# Reading a minibinder's interface with a PTS EIIA domain

The starting design is an 81-residue helical minibinder, modelled against a PTS EIIA type-1 domain-containing protein from Actinomycetes.

Target sequence: MFGLGKQKLDVLPPFAGEVVTVDQVPDPVFAQRMLGDGFAVRPAPGVTTVEVCAPIAGKLLKVFNTLHAFALEGEKGTEMLVHIGLETVELGGKGFEALAATGDVVEAGQPIIRVDLAVLREQGCELITPVVFTKAGQVSSVKVATGNVLDVDQKVCTATLA

Starting design: DEEEDKEKVEKIIKFLKREMSPEDFAEVKRIFDEVDEDDADFDALFEKIKKILPPRLQSLFLFLLVFPRVFALARRILKEQ

Co-folded model of the target and the binder:
């Protein structure tokens, strides 16, 4: 049976909110899985601050100077990108605070970037935050548990490693 | 696995070539060709490229820049264009 005995990787949400499949992101680059399969999370409308957390344990390969995204390498050489909101590089770091740095080894659920969502909303940014597996061929499938998640320690995605 | 990453990067570059003017794509190629791999100032490189990208394409270029293995592939593939 293909896939039997393959390793699985549980993925935490970057913050509490509504979990959707990646095709729901209003950006074709993410929705068409050009960067990889995964999921996205929408913060609830009334939430003013989030700490965007590492979806898996690993090493931070890059925390961008503008703080709108970070990438990490996790177990089994997995690679993930967390992109906070859409087109948020335009803010030049306004509304973002780094809690960790490039090169840090982090645990799953560890806060990486604090975000003032009021600032992002004032700028008209989409707040949906894609979380994708970026290395081709490393993940054969993902299973996303859609819906609202309140407990950031609750897994929302299970990847089957190839 | 490396072959699958190459195919993915090729598809992304083909998409970018289709979505940009020939002049803008040529400028992207020039910028990637001039970079010194040891320089590794990817934020500065992105700021240069950002000036010629519509916002909808910026996430693709972030991907090409953030992972060293992807950057190496993209640079080589762009030289072939």
């Amino acid at each position: 049976m293909f896939g039997l005995g393959k390793q699985k990787l549980d993925v935490l949400p970057p913050f509490a909110g509504e979990v959707v499949t990646v095709d729901q992101v209003p950006d074709p680059v993410f929705a068409q899985r050009m960067l990889g399969d995964g999921f996205a999370v929408r913060p609830a409308p009334g939430v003013t601050t989030v700490e965007v957390c590492a979806p898996i344990a690993g090493k931070l390969l890059k925390v961008f100077n503008t703080l709108h995204a970070f990438a990490l390498e996790g177990e089994k050489g997995t690679e993930m990108l967390v992109h906070i909101g859409l087109e948020t590089v335009e803010l030049g770091g306004k509304g973002f605070e780094a809690l960790a740095a490039t090169g840090d080894v982090v645990e799953a659920g560890q806060p990486i970037i604090r975000v003032d969502l009021a600032v992002l909303r004032e700028q008209g940014c989409e707040l949906i935050t894609p979380v994708v597996f970026t290395k081709a061929g490393q993940v054969s499938s993902v299973k996303v548990a859609t819906g609202n998640v309140l407990d950031v320690d609750q897994k929302v995605c299970t990847a089957t490693l190839a | 696995d490396e072959e699958e990453d190459k195919e993915k990067v090729e598809k992304i570059i083909k998409f970018l070539k289709r979505e940009m003017s020939p002049e803008d794509f040529a400028e992207v190629k020039r910028i990637f060709d001039e970079v010194d791999e040891d320089d590794a100032d990817f934020d500065a490189l992105f700021e240069k490229i950002k000036k010629i990208l519509p916002p909808r394409l910026q996430s693709l270029f972030l991907f090409l820049l953030v992972f060293p293995r992807v950057f190496a592939l993209a640079r080589r593939i762009l030289k072939e264009q």

Helix 4 of the binder lays Leu60, Leu62, Phe63 and Val66 across a largely nonpolar surface that includes target Val29, Met34, Leu35 and Phe64, with the binder's Phe67 following in a loop. Around them, Lys8 in helix 1 hydrogen-bonds to the target's backbone, Asp43 in helix 3 forms a salt bridge with target Lys62, and Arg69 in helix 5 forms another with target Glu79.

All structures and binding outcomes here are computed predictions, not measurements. Each candidate makes several swaps in the parent, the best design so far. Residues are the binder's unless marked as the target's.

## The edges of the site

Are Glu4 to Ser, Gln58 to Arg and Arg69 to Lys, taken together, harmful or helpful?

Prediction: Harmful, apparently. Arg58 turns a hydrogen bond with target Glu90 into a salt bridge, but Ser4 only grazes target Ala136, and Lys69 loses arginine's hold on target Glu79 and Lys135. Lysine keeps the charge, yet may lack the reach and broad bonding tip needed here.

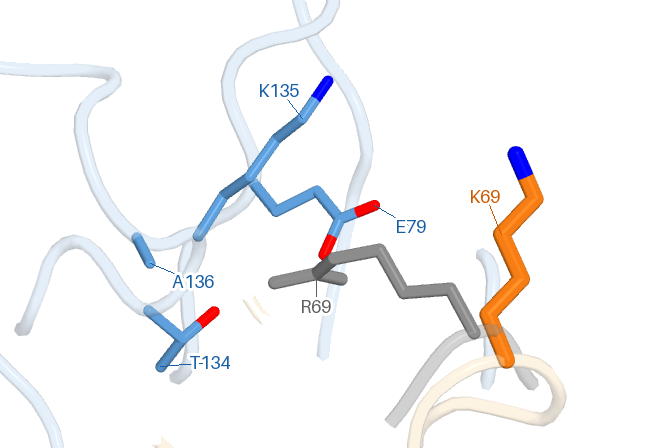
Arg69 to Lys near target Glu79 and Lys135, with the old side chain gray, the new one orange and target residues blue. Only one of the repeated predictions is pictured each time, with dashes for its possible hydrogen bonds; the text goes by what most predictions agree on, which may be fewer bonds.

Which way do Phe15 to Trp and Pro55 to Tyr shift affinity?

Prediction: Downward; affinity likely drops. In helix 1, Trp15 meets target Met34 as phenylalanine does. In helix 4, Tyr55 keeps proline's contact with target Glu87 and adds target Glu90. No contact is lost, so the contacts leave the decline unexplained.

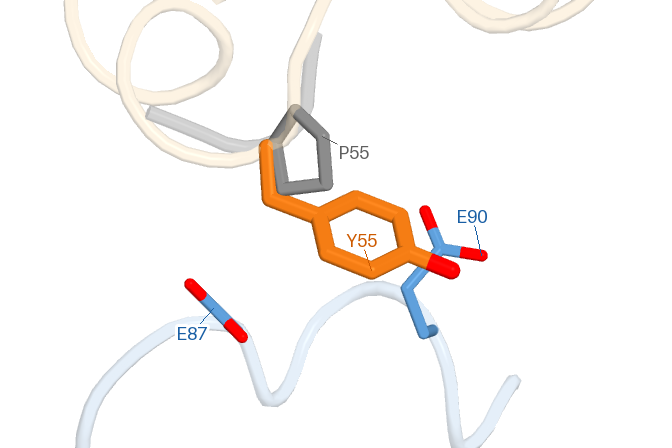
Pro55 to Tyr beside target Glu87 and Glu90.

Is complex formation favoured or disfavoured by Glu4 to Gln, Ile12 to Phe and Leu62 to Phe?

Prediction: Disfavoured. Gln4 trades packing on target Ala136 for a hydrogen bond to the backbone of target Gly137, and Phe62 extends to target Val89. Phe12 presses on target Met34 and Leu35, which isoleucine only brushes, while Leu60 loses both. The new ring may simply displace a useful neighbour.

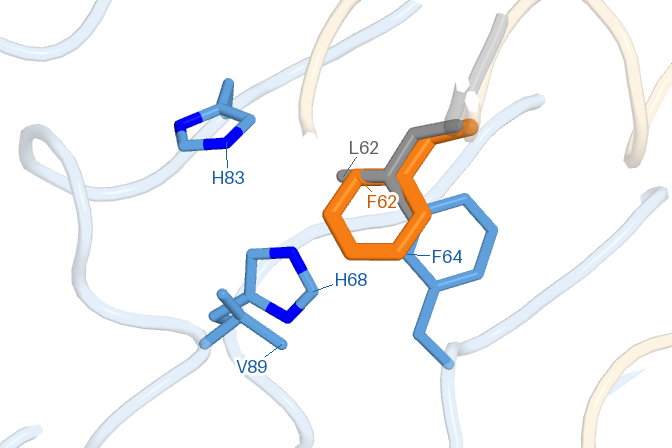
Leu62 to Phe among target Phe64, His68, His83 and Val89.

## Helix 4 near target Phe30 and Glu90

Is combining Pro55 to Val with Ser59 to Pro harmful or helpful?

Prediction: Helpful, apparently, and by a large margin. Val55 rests against target Glu90 as well as Glu87. Pro59 keeps serine's contact with target Phe30 and adds target His83, while Gln58 gives up its hydrogen bond to target Glu90. Proline's compact, rigid ring may fit snugly here, though the swaps cannot be credited separately. This candidate becomes the parent.

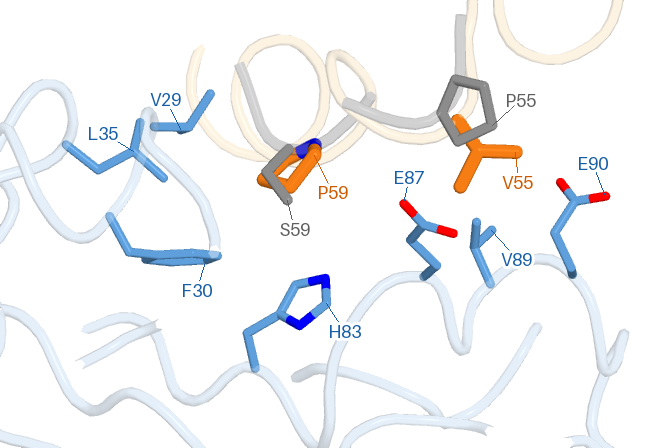
Ser59 to Pro and Pro55 to Val near target Phe30, His83, Glu87 and Glu90.

In which direction do Val55 to Asn, Pro59 to Gln and Leu62 to Phe move affinity?

Prediction: Downward; affinity likely drops sharply. Asn55 hydrogen-bonds to target Glu90 but leaves target Glu87, Gln59 bonds to target Asp27 but leaves target His83, and Phe62 again reaches target Val89. The new hydrogen bonds may not repay the cost of taking water away from polar side chains.

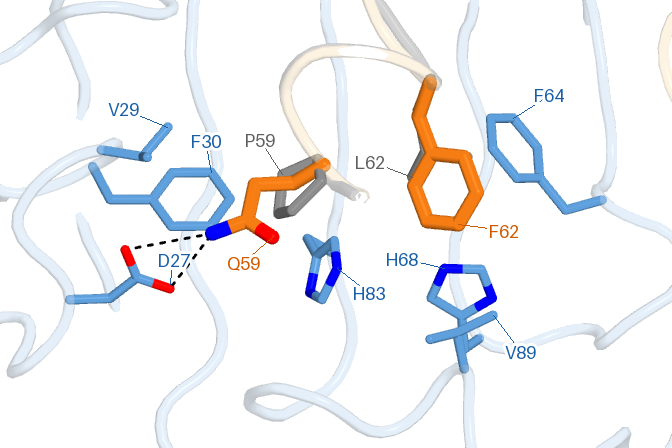
Pro59 to Gln and Leu62 to Phe near target Asp27, Phe30, Phe64 and His83.

Do Glu47 to Lys, Val55 to Met and Pro59 to Ile favour or disfavour the complex?

Prediction: Strongly disfavoured. Lys47 loses a faint contact with target Asn65, Met55 keeps valine's partners, and Ile59 adds target Val29 and Leu35. Meanwhile, Gln58 slips off target Val89 and Val66 off target Ala71, suggesting that the extra bulk shifts helix 4.

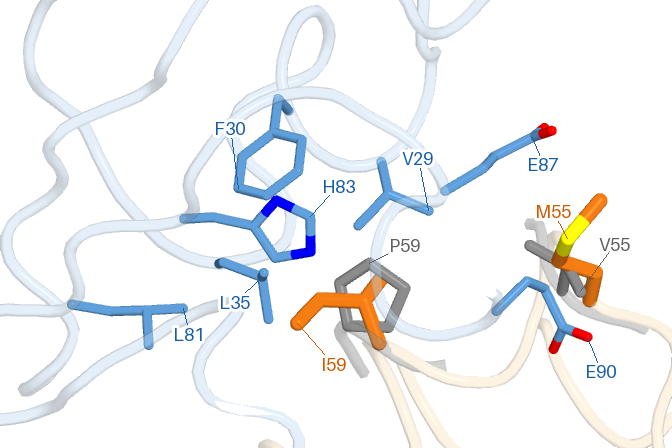
Pro59 to Ile and Val55 to Met near target Phe30, His83, Glu87 and Glu90.

Are Lys8 to Leu, Asp43 to His and Pro59 to His harmful or helpful?

Prediction: Very harmful, apparently. The binder cannot be placed reliably, so its new contacts are unknown. The swaps remove the amine that bonds to the backbone of target Leu35 and Thr134, the acid that pairs with target Lys62, and the proline against target Phe30. Any of these could matter.

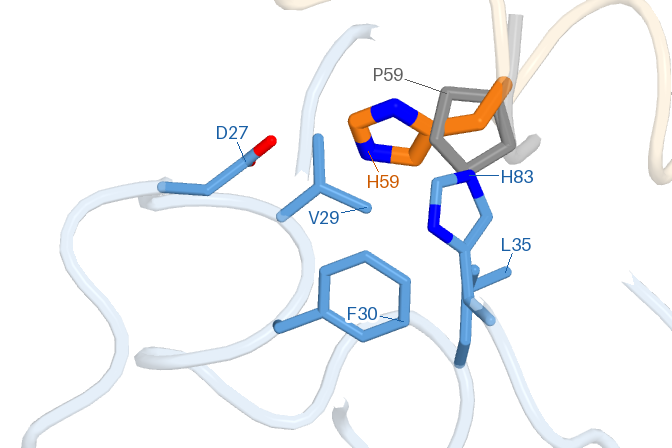
Pro59 to His near target Phe30 and His83.

## The nonpolar centre and helix 1

Where does affinity go with Leu62 to Ile and Phe67 to Tyr?

Prediction: Downward; affinity likely falls. Ile62 stays on target Phe64 but exchanges target His68 for Leu81. Tyr67 retains phenylalanine's packing and adds hydrogen bonds to target Thr134 and the backbone of target Met80. Burying that hydroxyl may be costly, or isoleucine's branched shape may suit the helix less well.

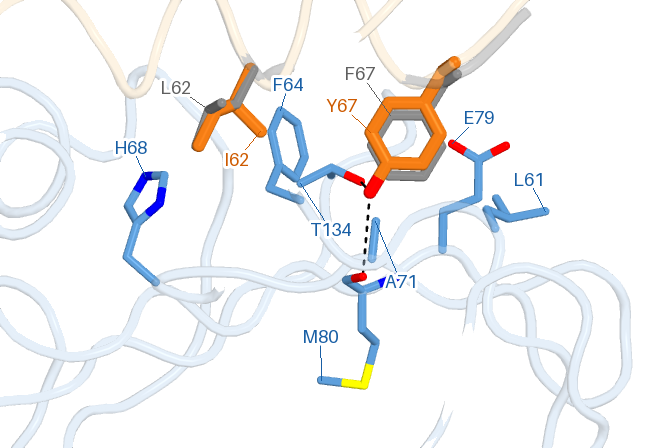
Phe67 to Tyr and Leu62 to Ile near target Phe64, His68, Met80 and Thr134.

Is association favoured or disfavoured by Glu4 to Arg, Lys8 to Met and Phe63 to Trp?

Prediction: Strongly disfavoured. Arg4 only skims target Ala136 and Gly137. Met8 preserves lysine's packing but loses its hydrogen bonds to the target's backbone. Trp63 gains a bond to the backbone of target Thr134, while Phe67 loses touch with that residue. Both the missing amine and crowding by tryptophan are plausible causes.

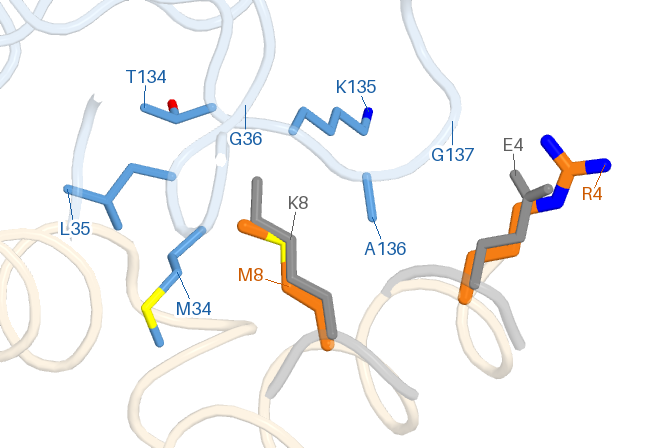
Lys8 to Met and Glu4 to Arg beside target Leu35, Thr134, Ala136 and Gly137.

Do Glu4 to Tyr, Leu62 to Lys and Arg69 to Trp harm or help?

Prediction: They apparently do great harm. No trustworthy arrangement of the complex emerges. In the parent, Glu4 touches target Ala136, Leu62 lies against target Phe64, and Arg69 pairs with target Glu79. Putting a charge into nonpolar packing while removing a salt bridge could account for the result.

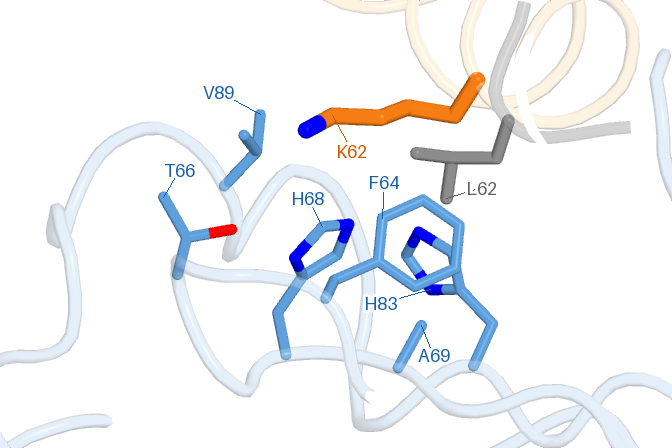
Leu62 to Lys near target Phe64, His68 and Val89.

Which way does affinity move with Lys50 to Asp and Leu60 to Phe?

Prediction: Downward; affinity likely weakens. Phe60 meets the same target residues as leucine: Val29, Met34 and Leu35. In helix 3, the short Asp50 scarcely reaches target Val89, where lysine's long chain rests. It also brings negative charge near target Glu90, which may be unwelcome.

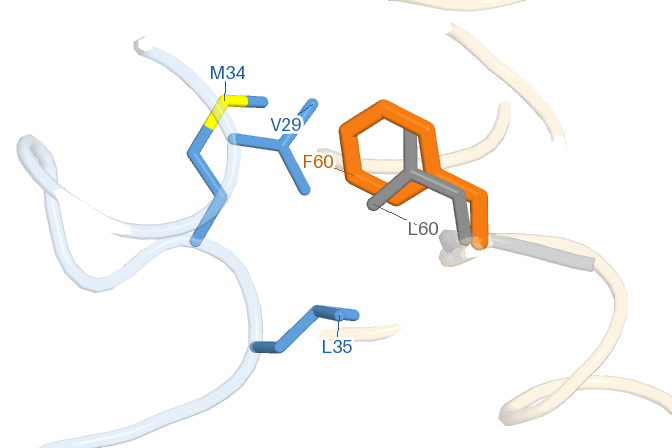
Leu60 to Phe against target Val29, Met34 and Leu35.

Is the complex favoured or disfavoured by Lys8 to Thr and Phe63 to Gln?

Prediction: Strongly disfavoured. Thr8 makes none of lysine's hydrogen bonds, and Asp5 loses its own to the backbone of target Ala136. Gln63 bonds to the backbone of target Thr134 but no longer packs against that residue. Helix 1 seems to loosen just as the centre loses an aromatic ring.

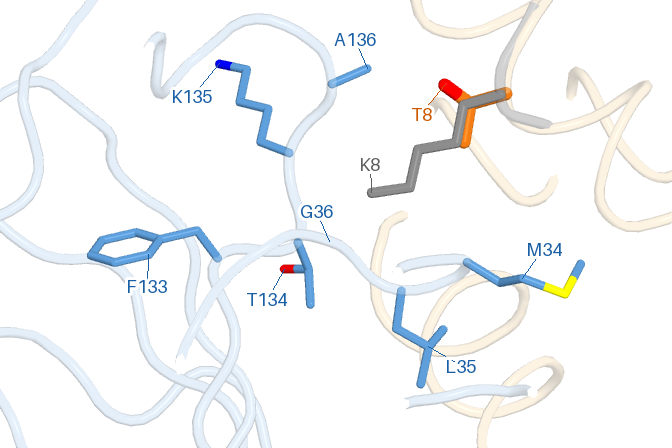
Lys8 to Thr near target Leu35, Thr134 and Ala136.

## Helices 3 and 4 and their neighbours

Is pairing Asp43 to Asn with Pro59 to Asp harmful or helpful?

Prediction: Very harmful, apparently. Neutral Asn43 hydrogen-bonds to target Asn65 but forfeits the salt bridge with target Lys62. Asp59 bonds to target His68 and His83 but abandons target Phe30, and Val66 leaves target Ala71. The new bonds seem poor substitutes for the lost charge pair and packing.

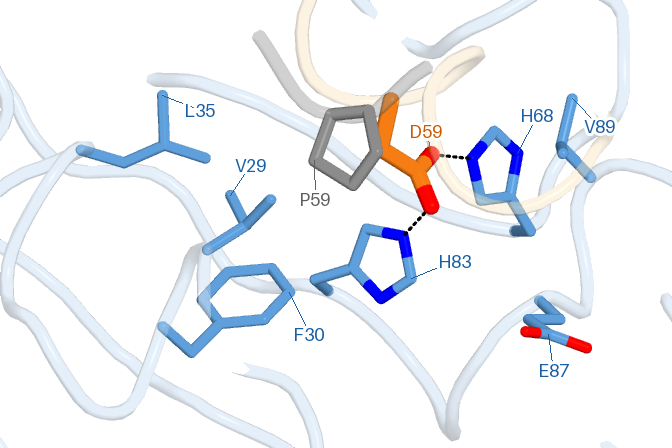
Pro59 to Asp near target Phe30, His68 and His83.

In which direction do Phe63 to His and Arg69 to Tyr shift affinity?

Prediction: Downward; affinity likely drops steeply. His63 keeps target Leu35 and Thr134 as partners, but with a smaller, more polar ring. Tyr69 offers target Glu79 a hydrogen bond in place of a salt bridge. Val66 and Phe67 both lose target Ala71, so this end of the interface may sit less snugly.

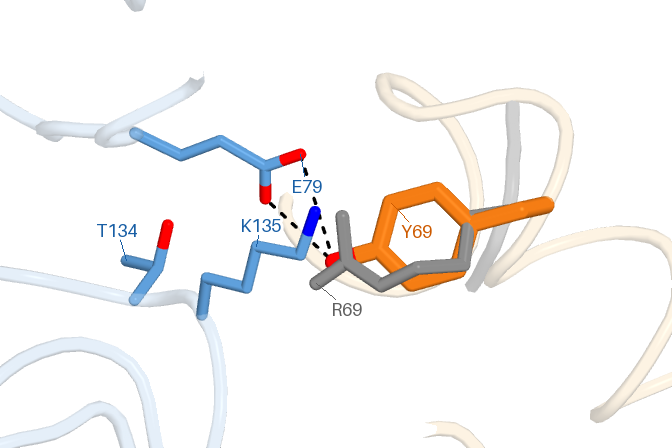
Arg69 to Tyr beside target Glu79 and Lys135.

Do Glu47 to Gln and Gln58 to Ile favour or disfavour complex formation?

Prediction: Disfavoured. Gln47 loses a marginal contact with target Asn65, while Ile58 lies on target Val89 just as glutamine does. Such small changes in contact do not explain the result.

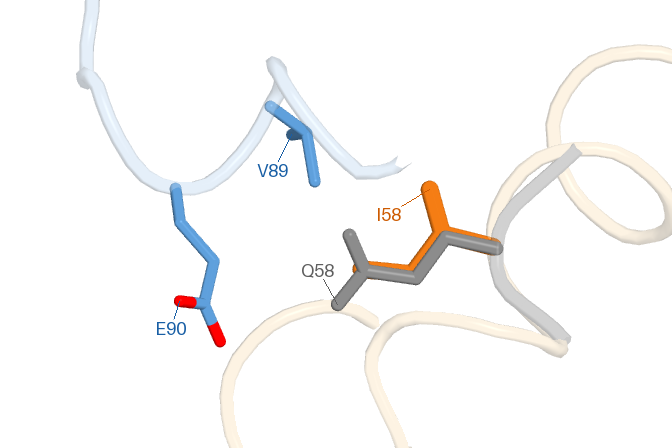
Gln58 to Ile near target Val89 and Glu90.

Are Phe15 to Tyr, Leu53 to Ala and Phe63 to Tyr harmful or helpful?

Prediction: Helpful, apparently. Tyr15 stays on target Met34, and Tyr63 on target Leu35 and Thr134. Loop position 53 has no lasting target contact before or after, and Leu62 loses target His68. The contacts do not explain the gain, though tyrosine preserves phenylalanine's ring at both sites. This candidate becomes the parent, with all its swaps.

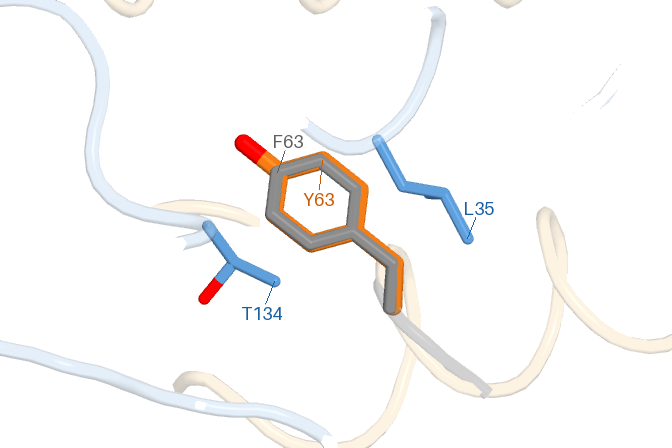
Phe63 to Tyr beside target Leu35 and Thr134.

Which way do Glu47 to Arg and Lys50 to His shift affinity?

Prediction: Neither direction; affinity is likely about the same. Arg47, like glutamate, only brushes target Asn65. His50 keeps the packing on target Val89 and adds a hydrogen bond to target Glu90, perhaps worth little where water competes. The parent is retained.

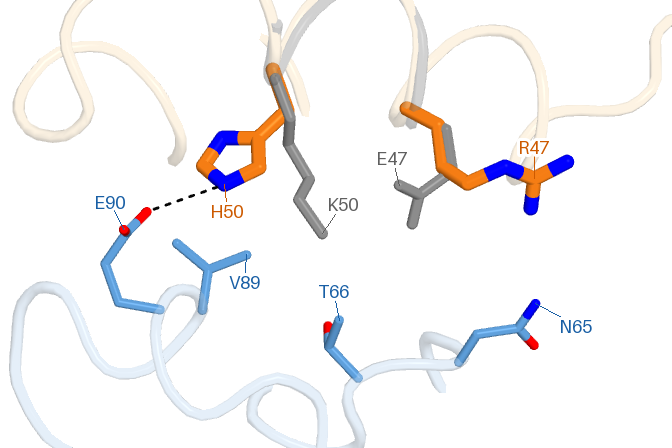
Lys50 to His and Glu47 to Arg near target Asn65, Val89 and Glu90.

## The whole interface

The best design carries Phe15 to Tyr, Leu53 to Ala, Pro55 to Val, Ser59 to Pro and Phe63 to Tyr. It is predicted to bind far better than the starting design, through a confidently modelled interface.

Final design: DEEEDKEKVEKIIKYLKREMSPEDFAEVKRIFDEVDEDDADFDALFEKIKKIAPVRLQPLFLYLLVFPRVFALARRILKEQ

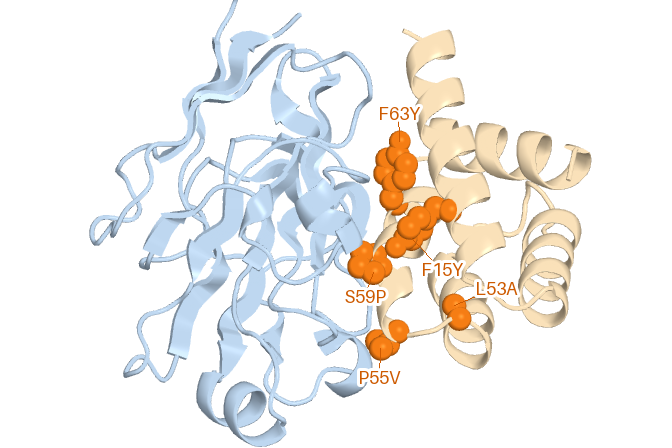
The whole final complex, with the target pale blue, the binder pale orange and side chains that differ from the start as orange spheres.

Since swaps always come in groups, preferences at single positions are inferences. At the centre, the predictions favour closely fitted nonpolar side chains: Pro59 against target Phe30 and His83, Leu60 on target Val29, Met34 and Leu35, Leu62 and Val66 on target Phe64, and Phe67 by target Leu61 and Ala71. They favour compact valine at 55, and tyrosine or phenylalanine at 15 and 63.

Around the rim, they favour keeping Lys8 for the backbone of target Leu35 and Thr134, Asp43 for target Lys62, and Arg69 for target Glu79. Position 50 appears to accept lysine or histidine against target Val89.

The predictions discourage replacing Pro59, enlarging the leucines at 60 and 62, putting tryptophan at 15 or 63, and bringing charge into the nonpolar centre. Above all, they favour preserving close packing and the existing polar anchors over adding hydrogen bonds at their expense.